# Fitting a minibinder to an ArsR family regulator

The target is an ArsR family transcriptional regulator from Planctomycetota, possibly a single domain of the full protein. Its binding site is mostly helical, with nonpolar patches bordered by charged side chains. An 85-residue minibinder meets it with two helices, a strand and nearby loops. All structures and binding changes described here are computational predictions, not experimental observations.

Target sequence: MAMPAYPDVFLALAEPLRREILELLGRRGRMGVTAIVETLRRPQPTVSKHLGVLRRTGLVSVAKLGRQRVYAVEAAPLRAVHDWTLMFERFWDHKLDRIQARAERAARADSGEPAAPTRRDIKRRERDGRS

Starting binder: NEIRFAGKTFRPRNRRDVQAFLRYMRRQRRKVRAVLKALGLSSSEIRRILQAMKSAYRILLLEYLRENGLGDIELSDEDFDFEED

Modelled complex:
């Protein structure tokens, strides 16, 4: 059984400080490094390192505003987390339905009891006819 | 402006709509946990994935609320305290 490949975003979100940075940016919008450092009360070299990781993984964008760099959260890679899990959830639900249907067919065959007639069966009998 | 999760689209306008979205997220999270467990992942791997999902959803919702003039709706850790134990 093969595990689907993890999106890079899982690795980026494993670090608590990176989560804090992203939540702050989501709540506040665009912020420069100094404002992030002051708000989180963390050393600037540490914040800058994690912003670099976030930028390289696409979770933040950076733009110049005058002489300052401002960072903003990028939503698209975050949606990939959900889409990734949806993919194999749908596969699992479909597989469970097939397992259930197979078990029900086996149980009926074992008992020897025929399925109840359907509405289609009734219509076919009434339509019976020509040739 | 919208927020899409698990094939559903939400446009929260108030705290009640936010709570409906959170209930939907909680349901989807249970399904994901069941699949990951069936795939044989360890408890610690599952916790890390679910933490990443929770963080992603929280960030997306915070951004949505801010962009849509709903920043007065505060989100707490309790709003994201899904019953996973």
């Amino acid at each position: 059984m093969a595990m689907p490949a993890y999106p890079d975003v899982f690795l980026a979100l494993a670090e608590p400080l990176r989560r804090e940075i992203l939540e702050l940016l989501g709540r506040r919008g665009r912020m420069g490094v100094t404002a992030i450092v002051e708000t989180l009360r963390r050393p600037q070299p540490t914040v800058s390192k994690h912003l670099g990781v976030l930028r390289r993984t696409g979770l933040v964008s950076v733009a110049k505003l005058g002489r300052q760099r401002v960072y903003a959260v990028e939503a698209a890679p975050l949606r990939a987390v959900h889409d990734w899990t949806l993919m194999f959830e749908r596969f699992w639900d479909h597989k469970l339905d097939r397992i259930q249907a197979r078990a029900e067919r086996a149980a009926r065959a074992d008992s020897g009891e025929p399925a109840a007639p359907t509405r289609r069966d009734i219509k076919r009998r009434e339509r019976d006819g020509r040739s | 402006n919208e927020i899409r999760f698990a094939g559903k689209t939400f446009r929260p306008r108030n705290r009640r709509d936010v709570q409906a979205f959170l209930r939907y997220m909680r349901r989807q999270r249970r399904k994901v946990r069941a699949v990951l467990k069936a795939l044989g992942l360890s408890s610690s791997e599952i916790r890390r994935i679910l933490q990443a999902m929770k963080s992603a959803y929280r960030i997306l919702l915070l951004e949505y609320l801010r962009e849509n003039g709903l920043g007065d709706i505060e989100l707490s850790d309790e709003d994201f305290d899904f019953e996973e134990d």

Each design edits the working design, the best binder so far. Residues belong to the binder unless labelled as the target's.

## The two binder helices

V35->G + A52->V is predicted to strengthen binding and becomes the working design. In helix 1, glycine gives up most of the packing against target F88 and W92. In helix 2, valine puts more nonpolar bulk against target F10 and L13. Elsewhere, Y24 and Q28 gain contact with target H82, while A6 loses its hydrogen bond there. Neither edit can be credited alone.

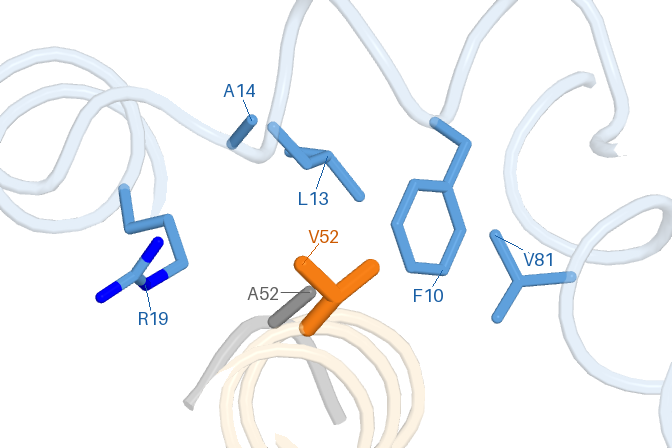
A52->V near target F10, L13 and V81, with the old side chain gray, the new one orange and target residues blue. Throughout, dashed lines are the polar contacts of just the one model drawn; the text counts only contacts that most of the models share.

Y24->A + L39->Q + V52->I + R66->V is inferior by the score. Isoleucine extends to target A14, but two hydrogen bonds disappear: Y24 to target H82, and R66 to the backbone of target G26. Polar Q39 only grazes the target's N-terminus, where leucine packed. These losses may outweigh any gain at position 52.

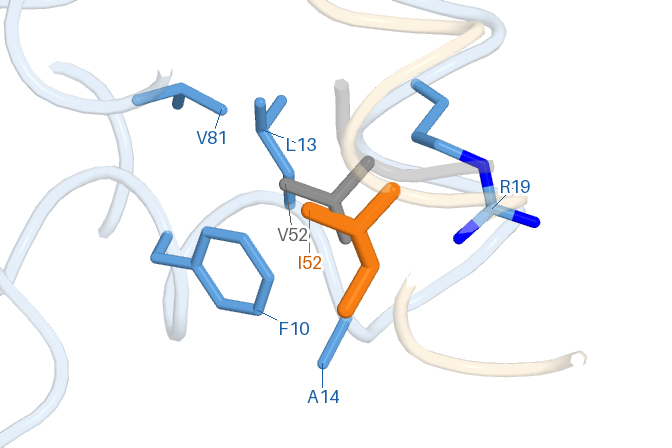
V52->I beside target F10, L13 and A14.

With I59->E + E63->A, binding is predicted to weaken greatly. In the working design, these helix 2 residues rest on target L22, E23 and L78 (I59) and target V73 and A75 (E63). The variant cannot be placed reliably, so its contacts are unknown. A plausible problem is that E59 brings a negative charge beside two leucines and another glutamate.

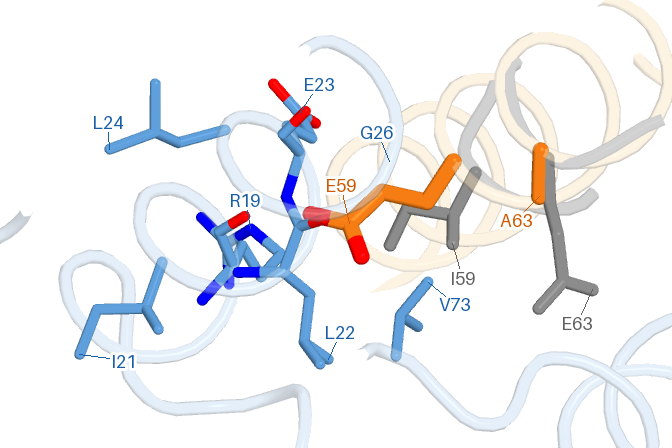
I59->E + E63->A laid onto the earlier pose, near target L22, E23 and V73.

## The strand and helix 1 along the target's long helix

F5->W + A34->P + A56->S + Y57->F is far inferior by the score. On the strand, tryptophan reaches target L86 as well as H82, but the binder shifts. F57 lacks the hydroxyl that bonded to target H82, S56 leaves target L78 and V81, and P34 loses target W92. Proline may also distort helix 1, so several causes are possible.

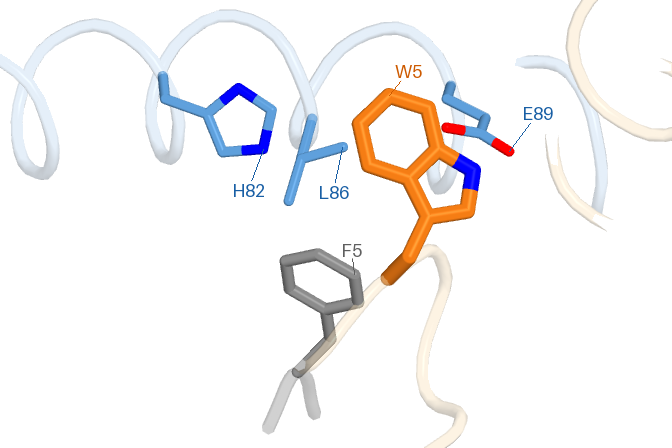
F5->W near target H82, L86 and E89, with the old binder laid onto the new pose.

A38->E leaves predicted binding about the same, and the working design stands. Alanine in helix 1 only brushes target W92 and K95, whereas glutamate forms a salt bridge with that lysine. The cost of drawing both charges away from water may cancel their attraction.

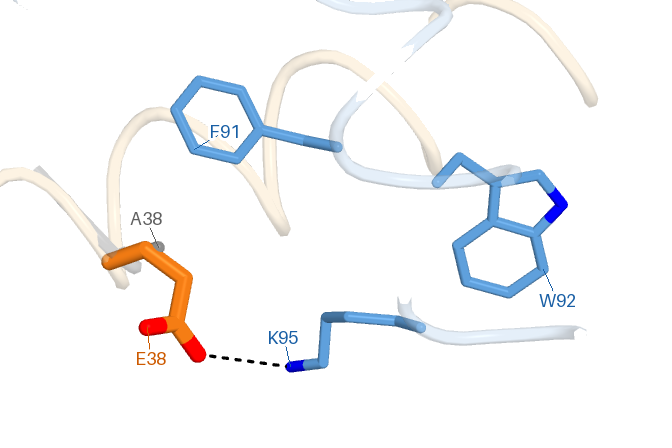
A38->E beside target F91, W92 and K95.

F5->Y is predicted to weaken binding. Phenylalanine lies against target H82, but tyrosine hardly reaches it. The binder shifts, and Y24 and Q28 lose that histidine too, suggesting that the added hydroxyl is difficult to accommodate.

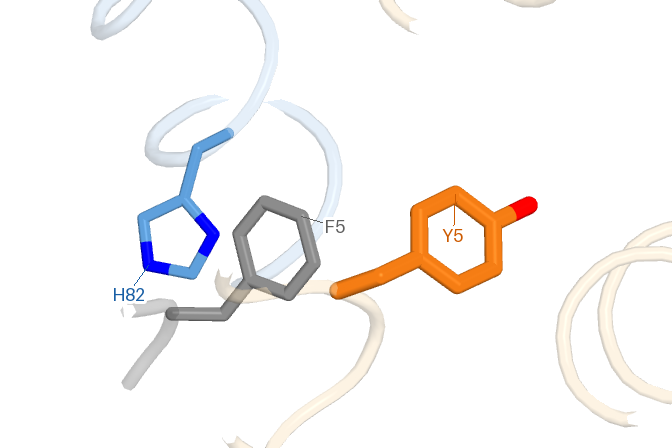
F5->Y beside target H82, with the old binder laid onto the new pose.

Q28->H is superior by the score and is carried forward. Glutamine in helix 1 touches target H82 and hydrogen-bonds to target E89. Histidine keeps both interactions, adds a hydrogen bond to target T85, and nestles against target T85, L86 and E89. Its flat, polar ring probably suits this mixed surface because it can pack and hydrogen-bond at once. The A6 backbone also gains a bond to target D83.

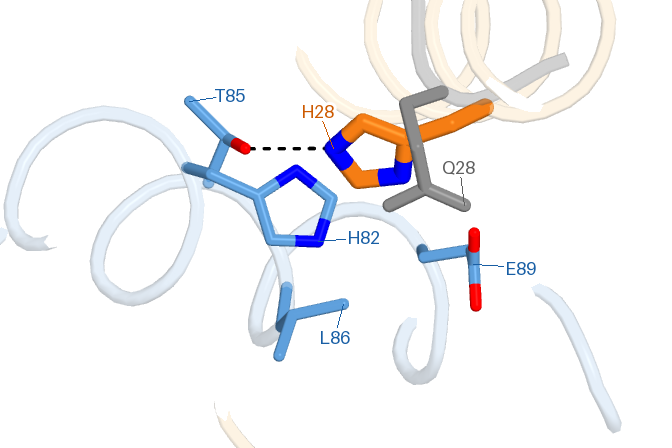
Q28->H among target H82, T85, L86 and E89.

For R4->I + H28->N + Y57->A + R58->P, the prediction is much weaker binding. No dependable arrangement of the complex emerges, so only the old contacts offer clues. The edits remove the H28 ring, the Y57 hydrogen bond to target H82 and the R58 side chain beside target E23, while putting proline into helix 2. R4 had only a glancing contact with target R79.

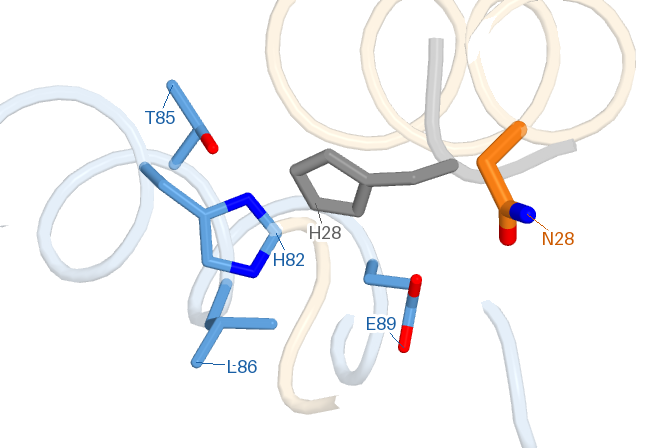
H28->N laid onto the earlier pose, near target H82, T85, L86 and E89.

By the score, F5->H is inferior to the working design. Phenylalanine now touches both target R79 and H82, and histidine keeps only the latter. The neighbouring A6 also loses its bond to target D83. A smaller, more polar ring may hold the strand less well.

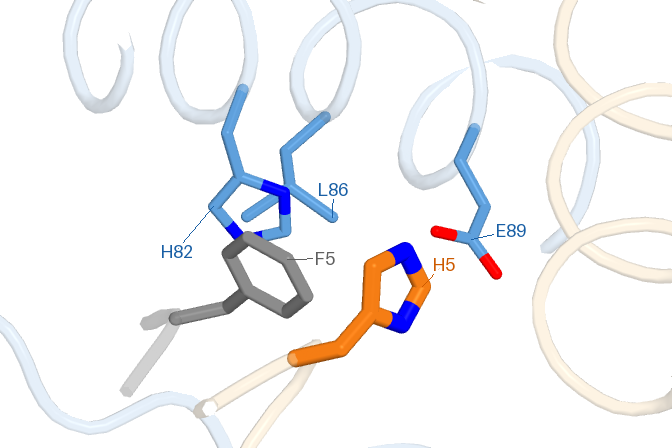
F5->H near target H82, L86 and E89, with the old binder laid onto the new pose.

L36->E makes little difference to the score and is not kept. This helix 1 position loses its contact with target F88, but L41 takes up packing there and L39 gains target M3. The nearby leucines may be compensating.

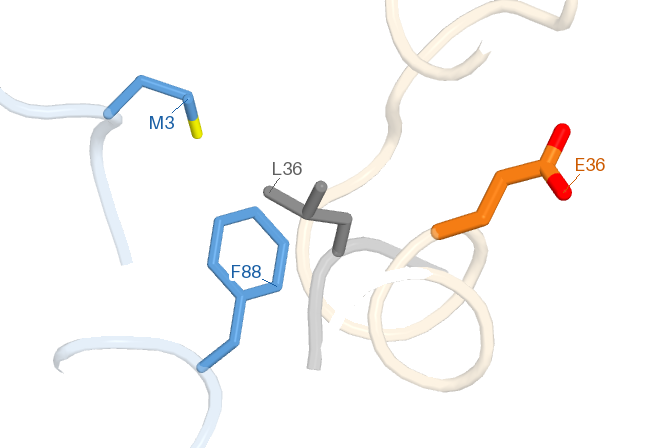
L36->E near target M3 and F88.

## The edges of the interface

R4->Y + Q51->D + S55->E + R58->K is predicted to weaken binding. Y4 gains target H82, while D51 makes no lasting contact. In helix 2, S55 had hydrogen-bonded to target E23, and E55 instead sets a like charge beside it. K58 forms a salt bridge with that glutamate but lies near positive target R27. Repulsion is a reasonable explanation, though no edit is isolated.

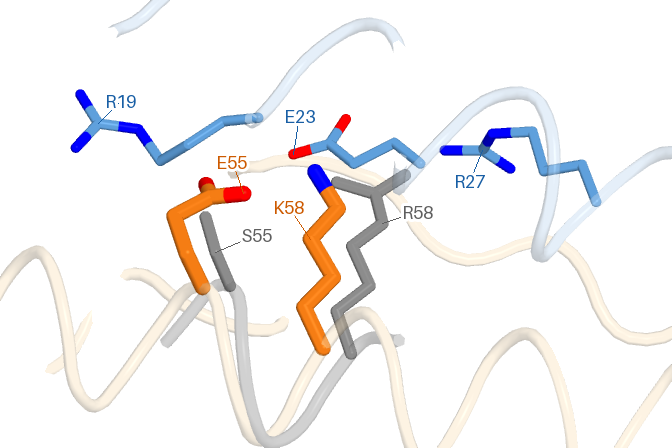
S55->E + R58->K beside target R19, E23 and R27.

After R4->Q, the score is essentially unchanged, and arginine stays. Both residues merely skim target R79, so this strand side chain seems to contribute little.

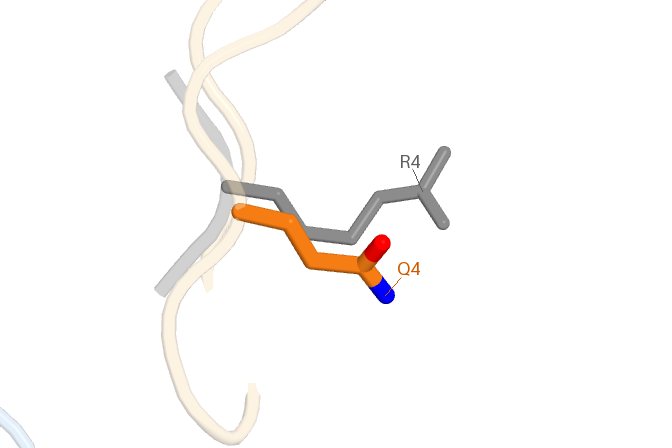
R4->Q, with no target residue close enough to be drawn.

A34->S is about level with the working design by the score and is not adopted. Serine rests against target W92 as alanine does, and its hydroxyl gains no hydrogen bond to the target.

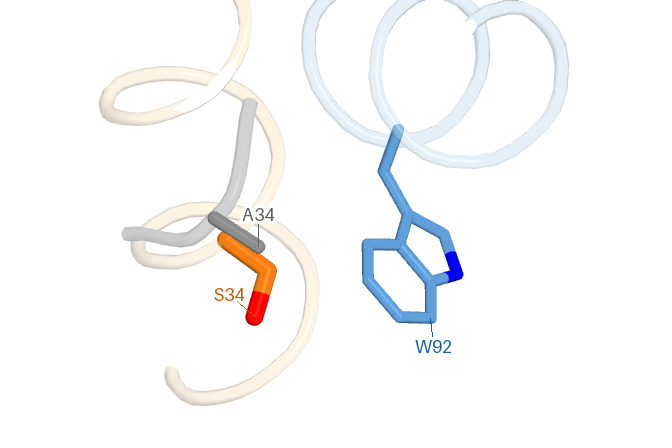
A34->S beside target W92.

## The helical faces and the adjoining strand

A34->N + A38->E + A56->V + E63->I is predicted to strengthen binding, and all four edits enter the working design. N34 stays against target W92, while E38 keeps target F91 and W92 and adds a salt bridge to target K95. In helix 2 the partners are unchanged: V56 meets target L78 and V81, and I63 meets target V73 and A75.

Valine may fill its nonpolar patch more fully, and isoleucine removes a charge from another. Since A38->E alone was neutral in an earlier background, the helix 2 edits are appealing explanations, but their separate effects are unknown.

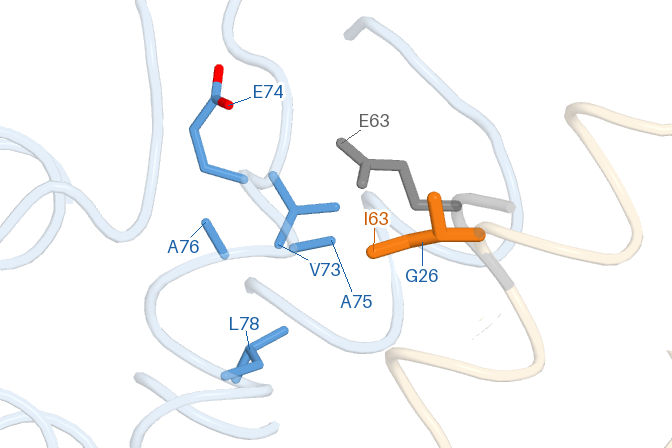
E63->I near target V73, E74, A75 and L78.

R4->K + A6->V + I49->A + V52->P is inferior by a wide margin in the score. Positions 4 and 6 lose their backbone hydrogen bonds to target R79 and D83. A49 scarcely reaches target Y6 and F10, which isoleucine covered. P52 still touches target F10 and L13, but proline lacks the backbone NH used in helical hydrogen bonding and may disrupt helix 2.

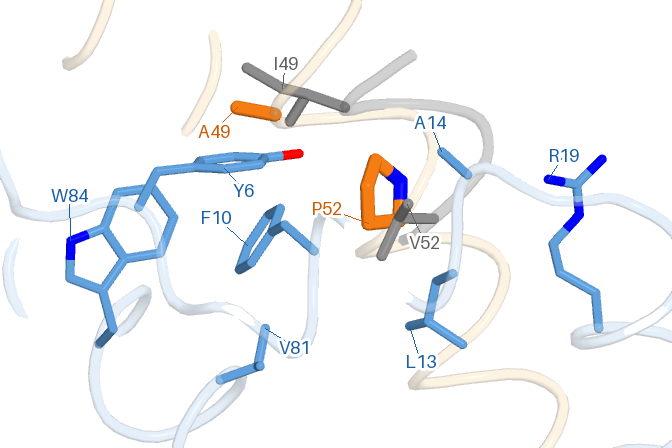
I49->A + V52->P near target Y6, F10, L13 and W84.

Weaker binding is predicted for R4->W + H28->Q. W4 keeps the backbone bond to target R79 and adds packing there. Q28 retains a hydrogen bond to target E89 but loses the ring's other contacts. This agrees with the earlier preference for histidine, although tryptophan may contribute, since the adjacent F5 and A6 also lose contacts.

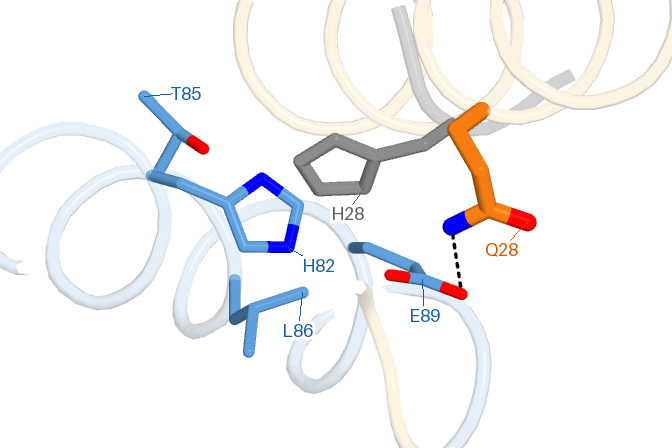
H28->Q among target H82, T85, L86 and E89.

F5->V + L60->I + L62->A + R66->W comes out inferior by the score. V5 loses target R79, I60 loses target A75 and R79, and A62 loses target R27. Despite its size, W66 only skirts the target around G26, without arginine's hydrogen bond to that backbone. Every edited position gives something up, so the cost may be shared.

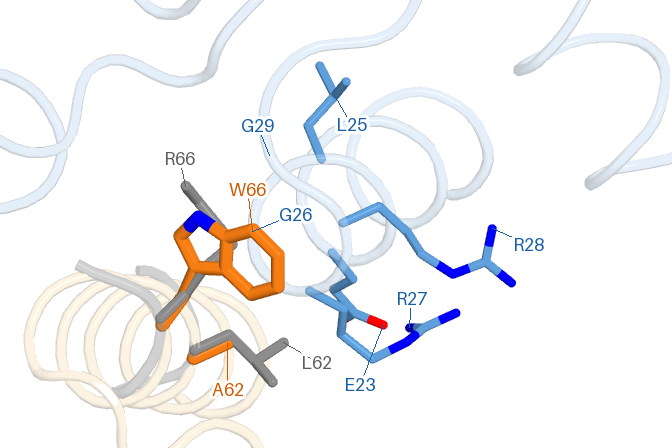
L62->A + R66->W near target G26, R27, R28 and G29.

F5->N is predicted to weaken binding. Asparagine adds a hydrogen bond to target H82 but loses target R79, and the A6 backbone switches its bond from target D83 to target H82. The new polar contact apparently cannot replace the broad nonpolar ring.

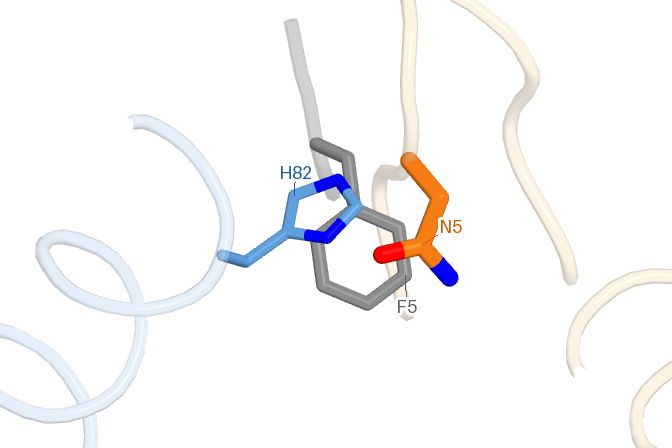
F5->N beside target H82, with the old binder laid onto the new pose.

## The whole interface

The best design carries Q28->H + A34->N + V35->G + A38->E + A52->V + A56->V + E63->I. It is far superior to the start by the score, and its interface is predicted with confidence.

Final binder: NEIRFAGKTFRPRNRRDVQAFLRYMRRHRRKVRNGLKELGLSSSEIRRILQVMKSVYRILLLIYLRENGLGDIELSDEDFDFEED

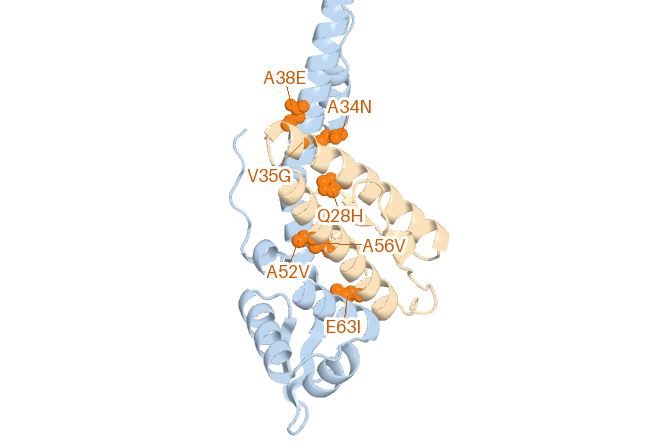
The final complex, with the target pale blue, the binder pale orange and side chains that differ from the start as orange spheres.

The clearest predicted preferences, supported by single edits, surround target H82. Position 5 favors phenylalanine over tyrosine, histidine or asparagine, while position 28 favors histidine over glutamine, with a ring that packs and bonds to target T85 and E89. Y57 also hydrogen-bonds to target H82, although its value is never tested alone.

Along helix 2, the predictions favor nonpolar side chains at I49, V52, V56, I59, L60 and I63, facing target F10, L13, L22, V73, L78 and V81. Beside them, S55, R58 and R66 supply polar contacts to target R19, E23 and G26. This evidence comes from combined edits, so it supports the pattern more firmly than any one residue. Positions 4, 34, 36 and 38 each tolerate the polar substitution tried there alone.

The predictions favor avoiding proline within the helices, acidic side chains beside target E23, and shortened side chains on helix 2's nonpolar face. They also favor keeping a well-fitted ring near target H82 over trading it for an extra hydrogen bond.